# Substitutions at a nanobody interface with the sulfur carrier protein ThiS

The site considered here on ThiS, a sulfur carrier protein from Clostridia, poses a mixed chemical problem. Greasy strand residues lie beside asparagines and acidic side chains, and a glycine-rich tail offers little but backbone. A binder has to cover nonpolar surface without stranding the polar groups around it.

Target sequence: MEIILNGEKEVLSEEKTVLQLLAGLELNPEVVTININGNVVPKGEYAAIKLTNGDEVDVLMFMGGGY

Starting nanobody: QVQLQESGGGLVQAGGSLRLSCAASERISSLYLMGWFRQGPGKEREFAAAIKISNGTTYYADSVKGRFTISRDNDKNTVYLQMNSLKPDDTAVYYCAAARGGSMLIGNTNSPDTYWGQGTQVTVSS

Computed backbone of the complex, before any changes:
Amino acid sequence: MEIILNGEKEVLSEEKTVLQLLAGLELNPEVVTININGNVVPKGEYAAIKLTNGDEVDVLMFMGGGY
Amino acid sequence: QVQLQESGGGLVQAGGSLRLSCAASERISSLYLMGWFRQGPGKEREFAAAIKISNGTTYYADSVKGRFTISRDNDKNTVYLQMNSLKPDDTAVYYCAAARGGSMLIGNTNSPDTYWGQGTQVTVSS
Repeated sequence: MEIILNGEKEVLSEEKTVLQLLAGLELNPEVVTININGNVVPKGEYAAIKLTNGDEVDVLMFMGGGY
Repeated sequence: QVQLQESGGGLVQAGGSLRLSCAASERISSLYLMGWFRQGPGKEREFAAAIKISNGTTYYADSVKGRFTISRDNDKNTVYLQMNSLKPDDTAVYYCAAARGGSMLIGNTNSPDTYWGQGTQVTVSS
């Protein structure tokens, strides 16, 4: 299956939930912002939401702040 | 190389409004994300707002939610930041930023993933 990840085509060898996508990217779910097709994904739903073919997925960390 | 030019900064009283503009040297439809970061006196640069160019999805820092609105005009190659209900704590240099597709870490100042304008000063007096 195929998604648009951060504006670029990404081929997935199998169906994945949002949480599984993050694990494959080695990303901490607590520090990212996730949007699918223009809709914010609440962190509590990451394990339940399955990616579908053609989904536009944004996985973002906005750097800055802190020190 | 995309070049970004901010405008619209200035001095405003607390409770007032300003609109910042950021003009890009190329079509913004070729960019993934555009947005605004700010650096207040004695502080590090921090995220304020961003917009996904392809579909208009917006992102805001908690400190500006409900007061700032980011928008884009693809025909003018420009992104806007409408800043309402301004507070003295909003005093900062505001930097326009842009990222191309594939970027995940937005706002890294030493990375080729983020392009920066030169900044525009916003000063909010009480």

The structures and binding effects described here, however plausible, are only predictions. Numbering runs sequentially along each chain and follows no antibody scheme. Each candidate is compared with the parent sequence, meaning the best design at that point.

In the starting model, the nanobody's CDR3 pairs its backbone with target N6, M61 and M63. CDR1 and CDR2 meet the strand face around target D58, L60 and F62, and the framework reaches the tail.

## CDR2 and the CDR3 backbone

K52N+G102P is strongly disfavored by the calculation. In the parent, CDR2 K52 forms salt bridges with target E56 and D58, and CDR3 G102 makes a backbone hydrogen bond with target N6. The candidate gives up both a charge and a backbone NH, but without a reliable pose neither can be blamed.

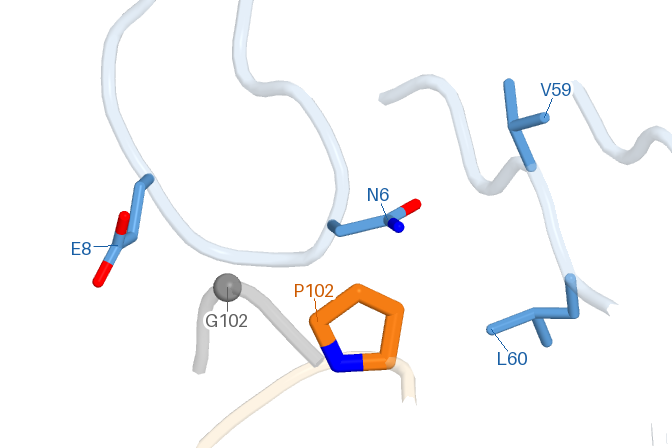
G102P laid onto the parent's pose near target N6, E8, V59 and L60, with the old side chain gray, the new one orange and target residues blue. In every panel, a dashed line is a polar contact in that particular model; the text goes by what most predictions agree on, which may be fewer bonds.

The calculation disfavors T57Y+G102P. In CDR2, threonine only grazes target N35 and G38, whereas tyrosine covers these plus N37 and E56, hydrogen bonding to E56 and the G38 backbone. However, P102 loses the backbone bond to target N6, and binder Y32 loses its hold on N6 and G7. These losses may outweigh the gain.

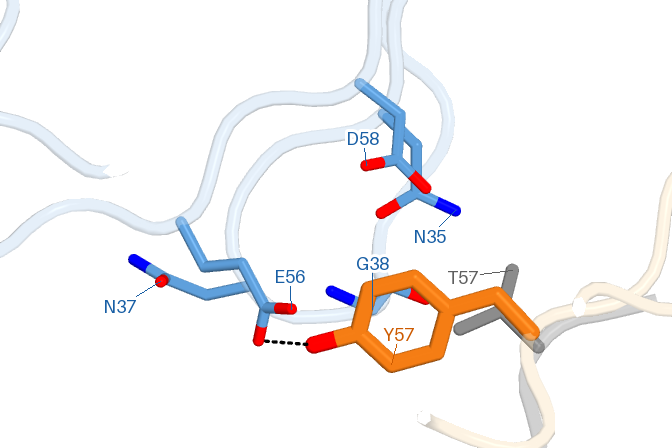
T57Y beside target N35, N37, G38, E56 and D58.

M104K+I106V, both in CDR3, is disfavored. The parent's M104 rests on target L27 and V59, and its I106 on L60 and F62. No dependable pose emerges, though a charge and a shorter branch would plausibly fit these nonpolar surfaces less well.

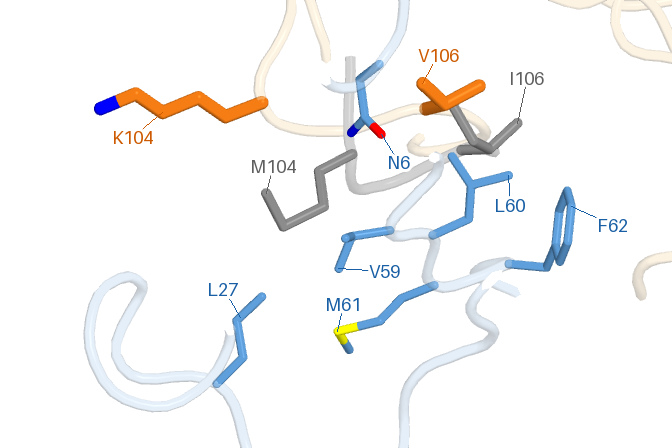
M104K+I106V laid onto the parent's pose near target L27, V59, L60, M61 and F62.

For G102N+M104L, the calculation is strongly unfavorable, and the pose is uncertain. Glycine's freedom beside target N6 and methionine's flexible reach toward L27 are both removed, and either could matter.

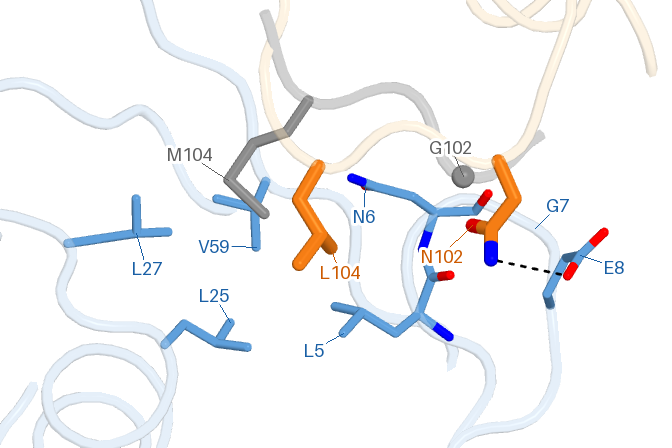
G102N+M104L near target N6, G7, L27 and V59.

## The strand face and its polar rim

Y32F+Y59R is disfavored by the calculation. Phenylalanine lacks the hydroxyl with which CDR1 Y32 can bond to target N6 and D58. Arginine replaces a CDR2 ring lying on target T33, L60 and F62, a patch that seems ill suited to charge, although the candidate cannot be placed with confidence.

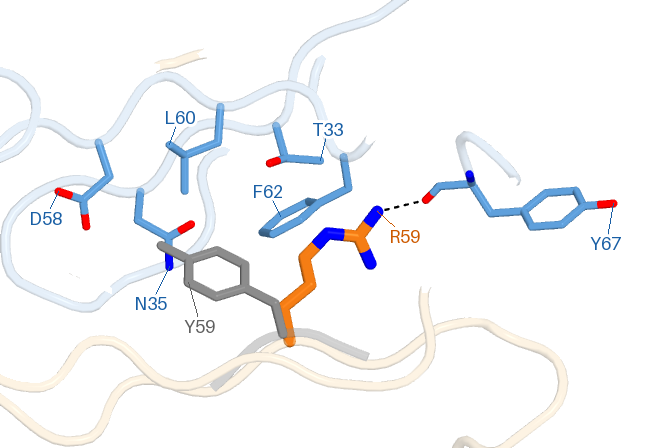
Y59R near target T33, N35, D58, L60 and F62.

K52N+T57Y is favored by the calculation and becomes the parent sequence. N52 trades lysine's salt bridges for a hydrogen bond to target D58, while Y57 spreads over target N35, G38 and V40, which threonine touched lightly or not at all. Binder Y59 also gains a bond to D58. Both substitutions appeared earlier in disfavored pairs with G102P, so a poor pair need not condemn its members.

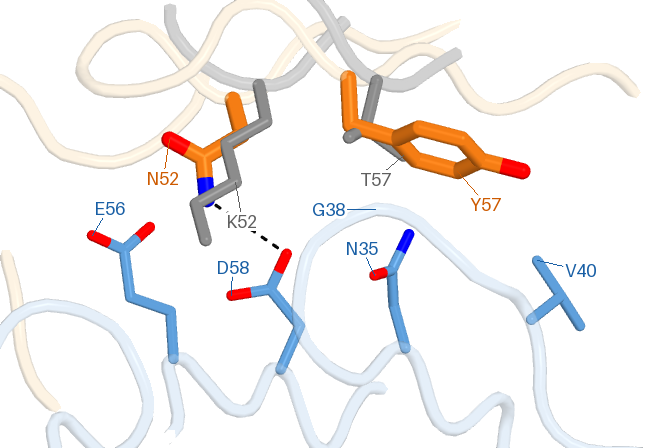
K52N+T57Y among target N35, G38, V40, E56 and D58.

The calculation strongly disfavors Y59R+N108R and yields no trustworthy pose. CDR3 N108 scarcely reaches target M63, whereas Y59 spans T33, N35, L60 and F62 and bonds to D58. Losing the ring is the likelier cause, though this is not isolated.

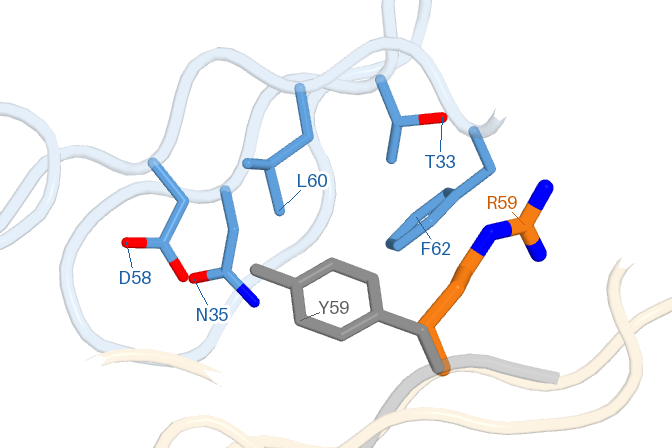
Y59R laid onto the parent's pose near target T33, N35, D58, L60 and F62.

Y57F+Y59L is also strongly disfavored. F57 touches target N37 and G38 but leaves N35 and V40. L59 contacts target N35, V40 and L60, yet gives up T33, F62 and the hydrogen bond to D58. Hydrophobicity alone appears insufficient on this partly polar face.

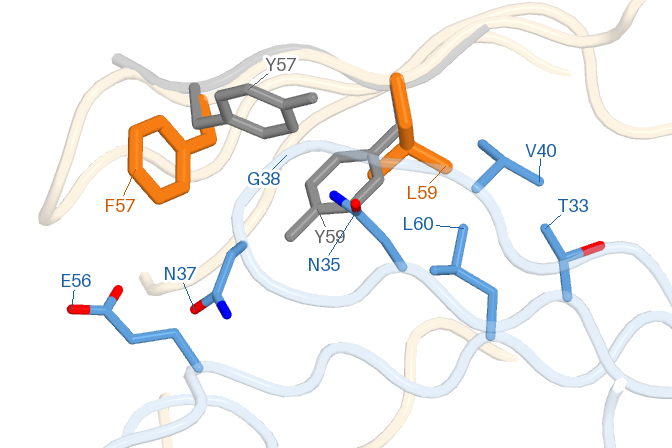
Y57F+Y59L, with the old binder laid onto the new pose, near target T33, N35, N37, G38, V40 and L60.

With N52F+S103R, the candidate is strongly disfavored and has no reliable placement. Phenylalanine cannot replace the hydrogen bond from N52 to target D58, and arginine adds bulk where CDR3 S103 makes a backbone bond to target N6. Either change could disturb a polar contact.

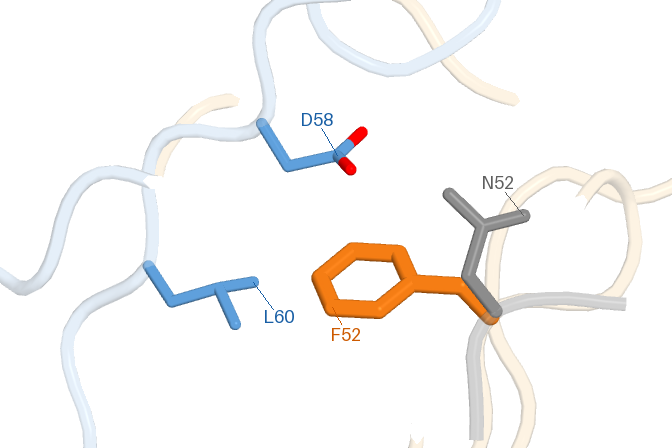
N52F near target D58 and L60.

## CDR3 along the edge of the sheet

G101R+I106V is strongly disfavored by the calculation. Like glycine, R101 only brushes target N6 and E8, forming no salt bridge. V106 touches target M61 but loses isoleucine's packing on L60 and F62 and its backbone bonds. The pose shifts, with binder L105 and G107 now pairing with M61, while binder A50 leaves F62. The new alignment appears to cover the nonpolar face less well.

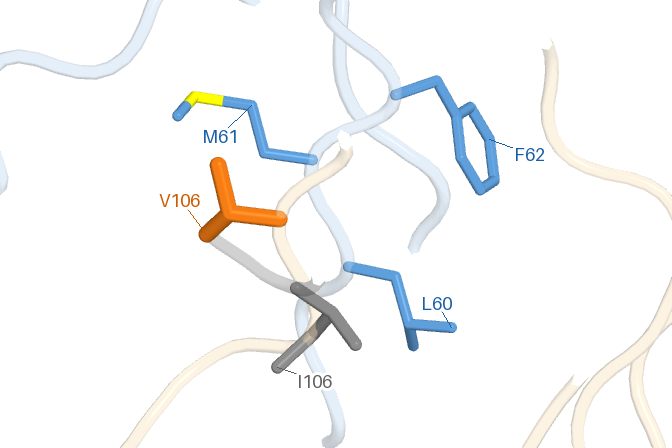
I106V beside target L60, M61 and F62.

The calculation favors G102P+S103I+L105D, which is carried forward. The pose shifts, and the backbone bond of position 102 moves from target N6 to M61, with proline still resting against N6. I103 exchanges serine's bond to N6 for packing on M61, while D105 keeps only the M63 contact of leucine. Framework F37 gains target F62 and G64, although binder Y32 loses its bond to D58. Isoleucine may be taking over leucine's cover of M61, suggesting that proline's value depends on its neighbors.

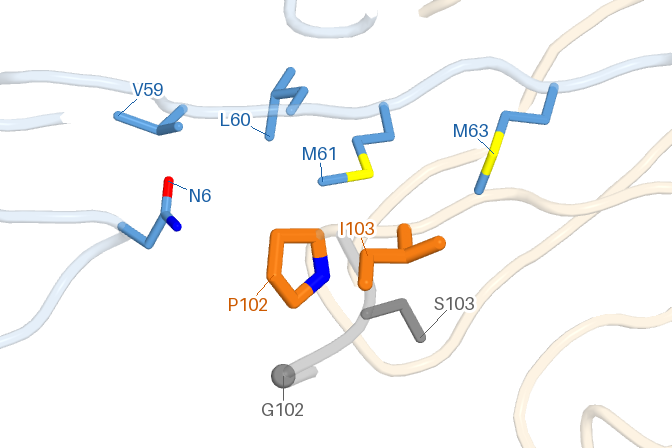
G102P+S103I, with the old binder laid onto the new pose, near target N6, V59, L60, M61 and M63.

L33V+D105W is strongly disfavored. Shortening CDR1 L33 replaces packing on target L60 with a glancing touch on F62. Tryptophan lies against target M63 as aspartate does, so its bulk brings no new partner, and binder F37 loses target G64.

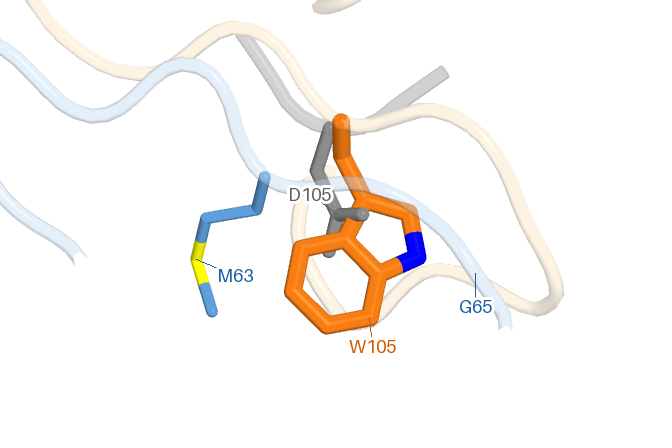
D105W beside target M63 and G65.

M104V+D105S, too, is strongly disfavored by the calculation. In this parent, M104 packs on target F62 and pairs its backbone with M61 and M63. Valine retains only the M61 pairing, and serine hardly reaches M63, so the smaller side chains probably loosen this stretch.

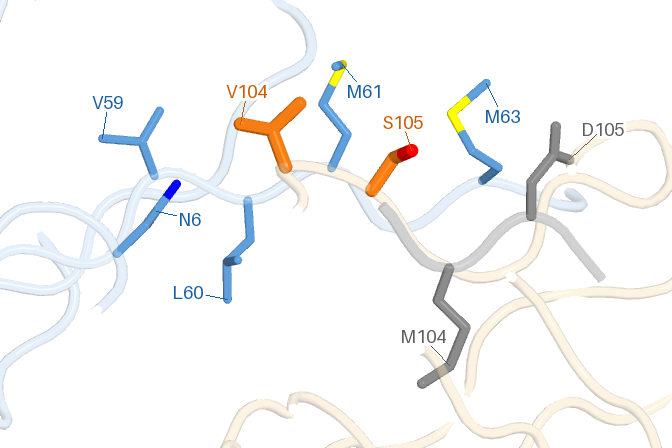
M104V+D105S, with the old binder laid onto the new pose, near target V59, L60, M61 and M63.

## The CDR loops and the target's tail

Y57T+P102G restores the starting residues at both positions and is strongly disfavored. Threonine abandons tyrosine's coverage of target N37, G38 and E56, including its hydrogen bonds. Glycine bonds to target N6 instead of M61 as the pose shifts. Binder Y32 regains its original bonds to N6 and D58, apparently without compensating.

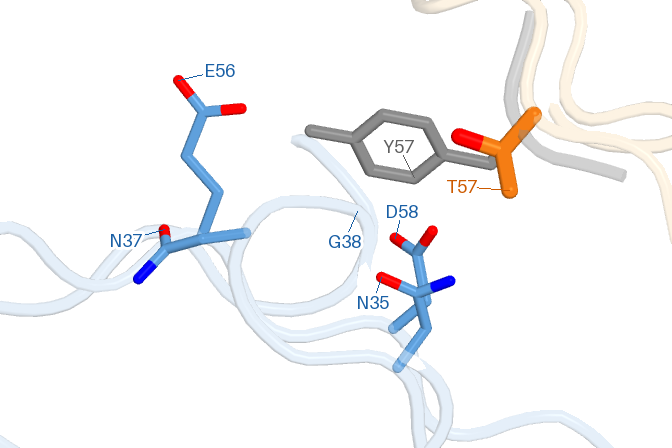
Y57T beside target N35, N37, G38, E56 and D58.

The calculation strongly disfavors Y59M+P102S, leaving the pose unresolved. Methionine lacks the ring that spans the strand face and the hydroxyl that can bond to target D58. Serine lacks the rigidity of proline, which may help align the loop with target M61.

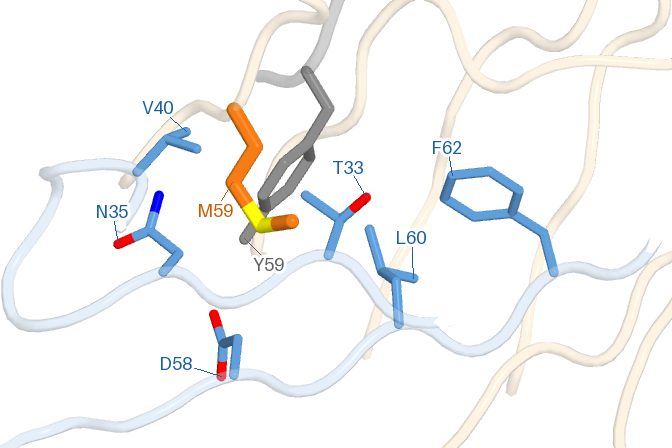
Y59M near target T33, N35, V40, D58, L60 and F62.

Y32L+I106S is favored by the calculation and is retained. L32 still packs on target N6, without tyrosine's bond to its backbone. S106 keeps the backbone pairing with target M63 and exchanges isoleucine's contact with G64 for a hydrogen bond to the G65 backbone. Binder P102 gains target L60, and the bond to target E56 passes from binder Y57 to N55, while binder F37 loses its contacts. Position 106 now faces the tail, which may explain why a small polar residue fits.

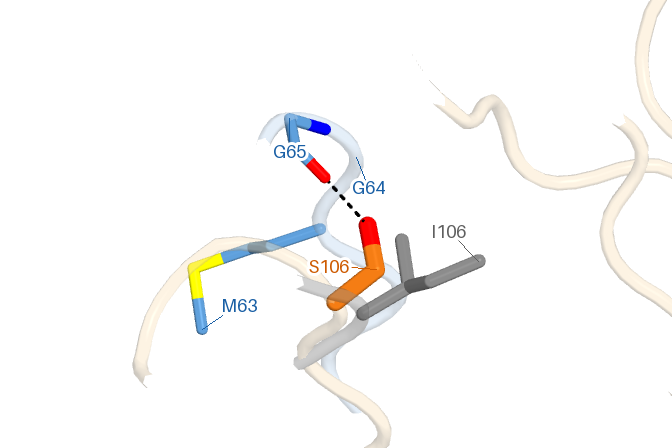
I106S beside target M63, G64 and G65.

## The interface as a whole

The best design carries Y32L+K52N+T57Y+G102P+S103I+L105D+I106S. The calculation strongly favors it over the starting nanobody, and its interface is predicted with confidence.

Final nanobody: QVQLQESGGGLVQAGGSLRLSCAASERISSLLLMGWFRQGPGKEREFAAAINISNGYTYYADSVKGRFTISRDNDKNTVYLQMNSLKPDDTAVYYCAAARGPIMDSGNTNSPDTYWGQGTQVTVSS

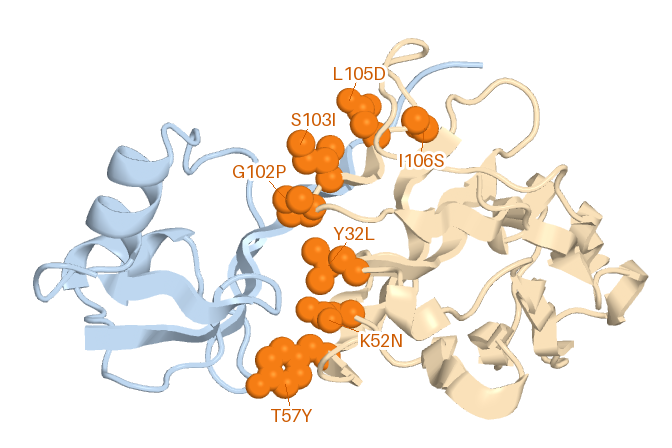
The final complex, with the target pale blue, the binder pale orange and side chains that differ from the start shown as orange spheres.

The predictions favor a CDR3 whose backbone pairs with target M61 and M63. In the best arrangement, the binder has proline at 102, isoleucine at 103 against M61, methionine at 104 against F62, aspartate at 105 beside M63 and serine at 106 by the tail. Binder L32 covers target N6, while L33, F47 and A50 cover target L60 and F62.

In CDR2, they favor tyrosines at 57 and 59, which combine broad packing with hydrogen bonding, and asparagines at 52 and 55 toward the target's acidic D58 and E56. Changes to avoid are replacing binder Y59 or M104, shortening L33, putting a nonpolar ring at 52, and introducing P102 without its accompanying CDR3 changes. Because the substitutions were made in groups, these preferences apply most securely to the combinations modelled.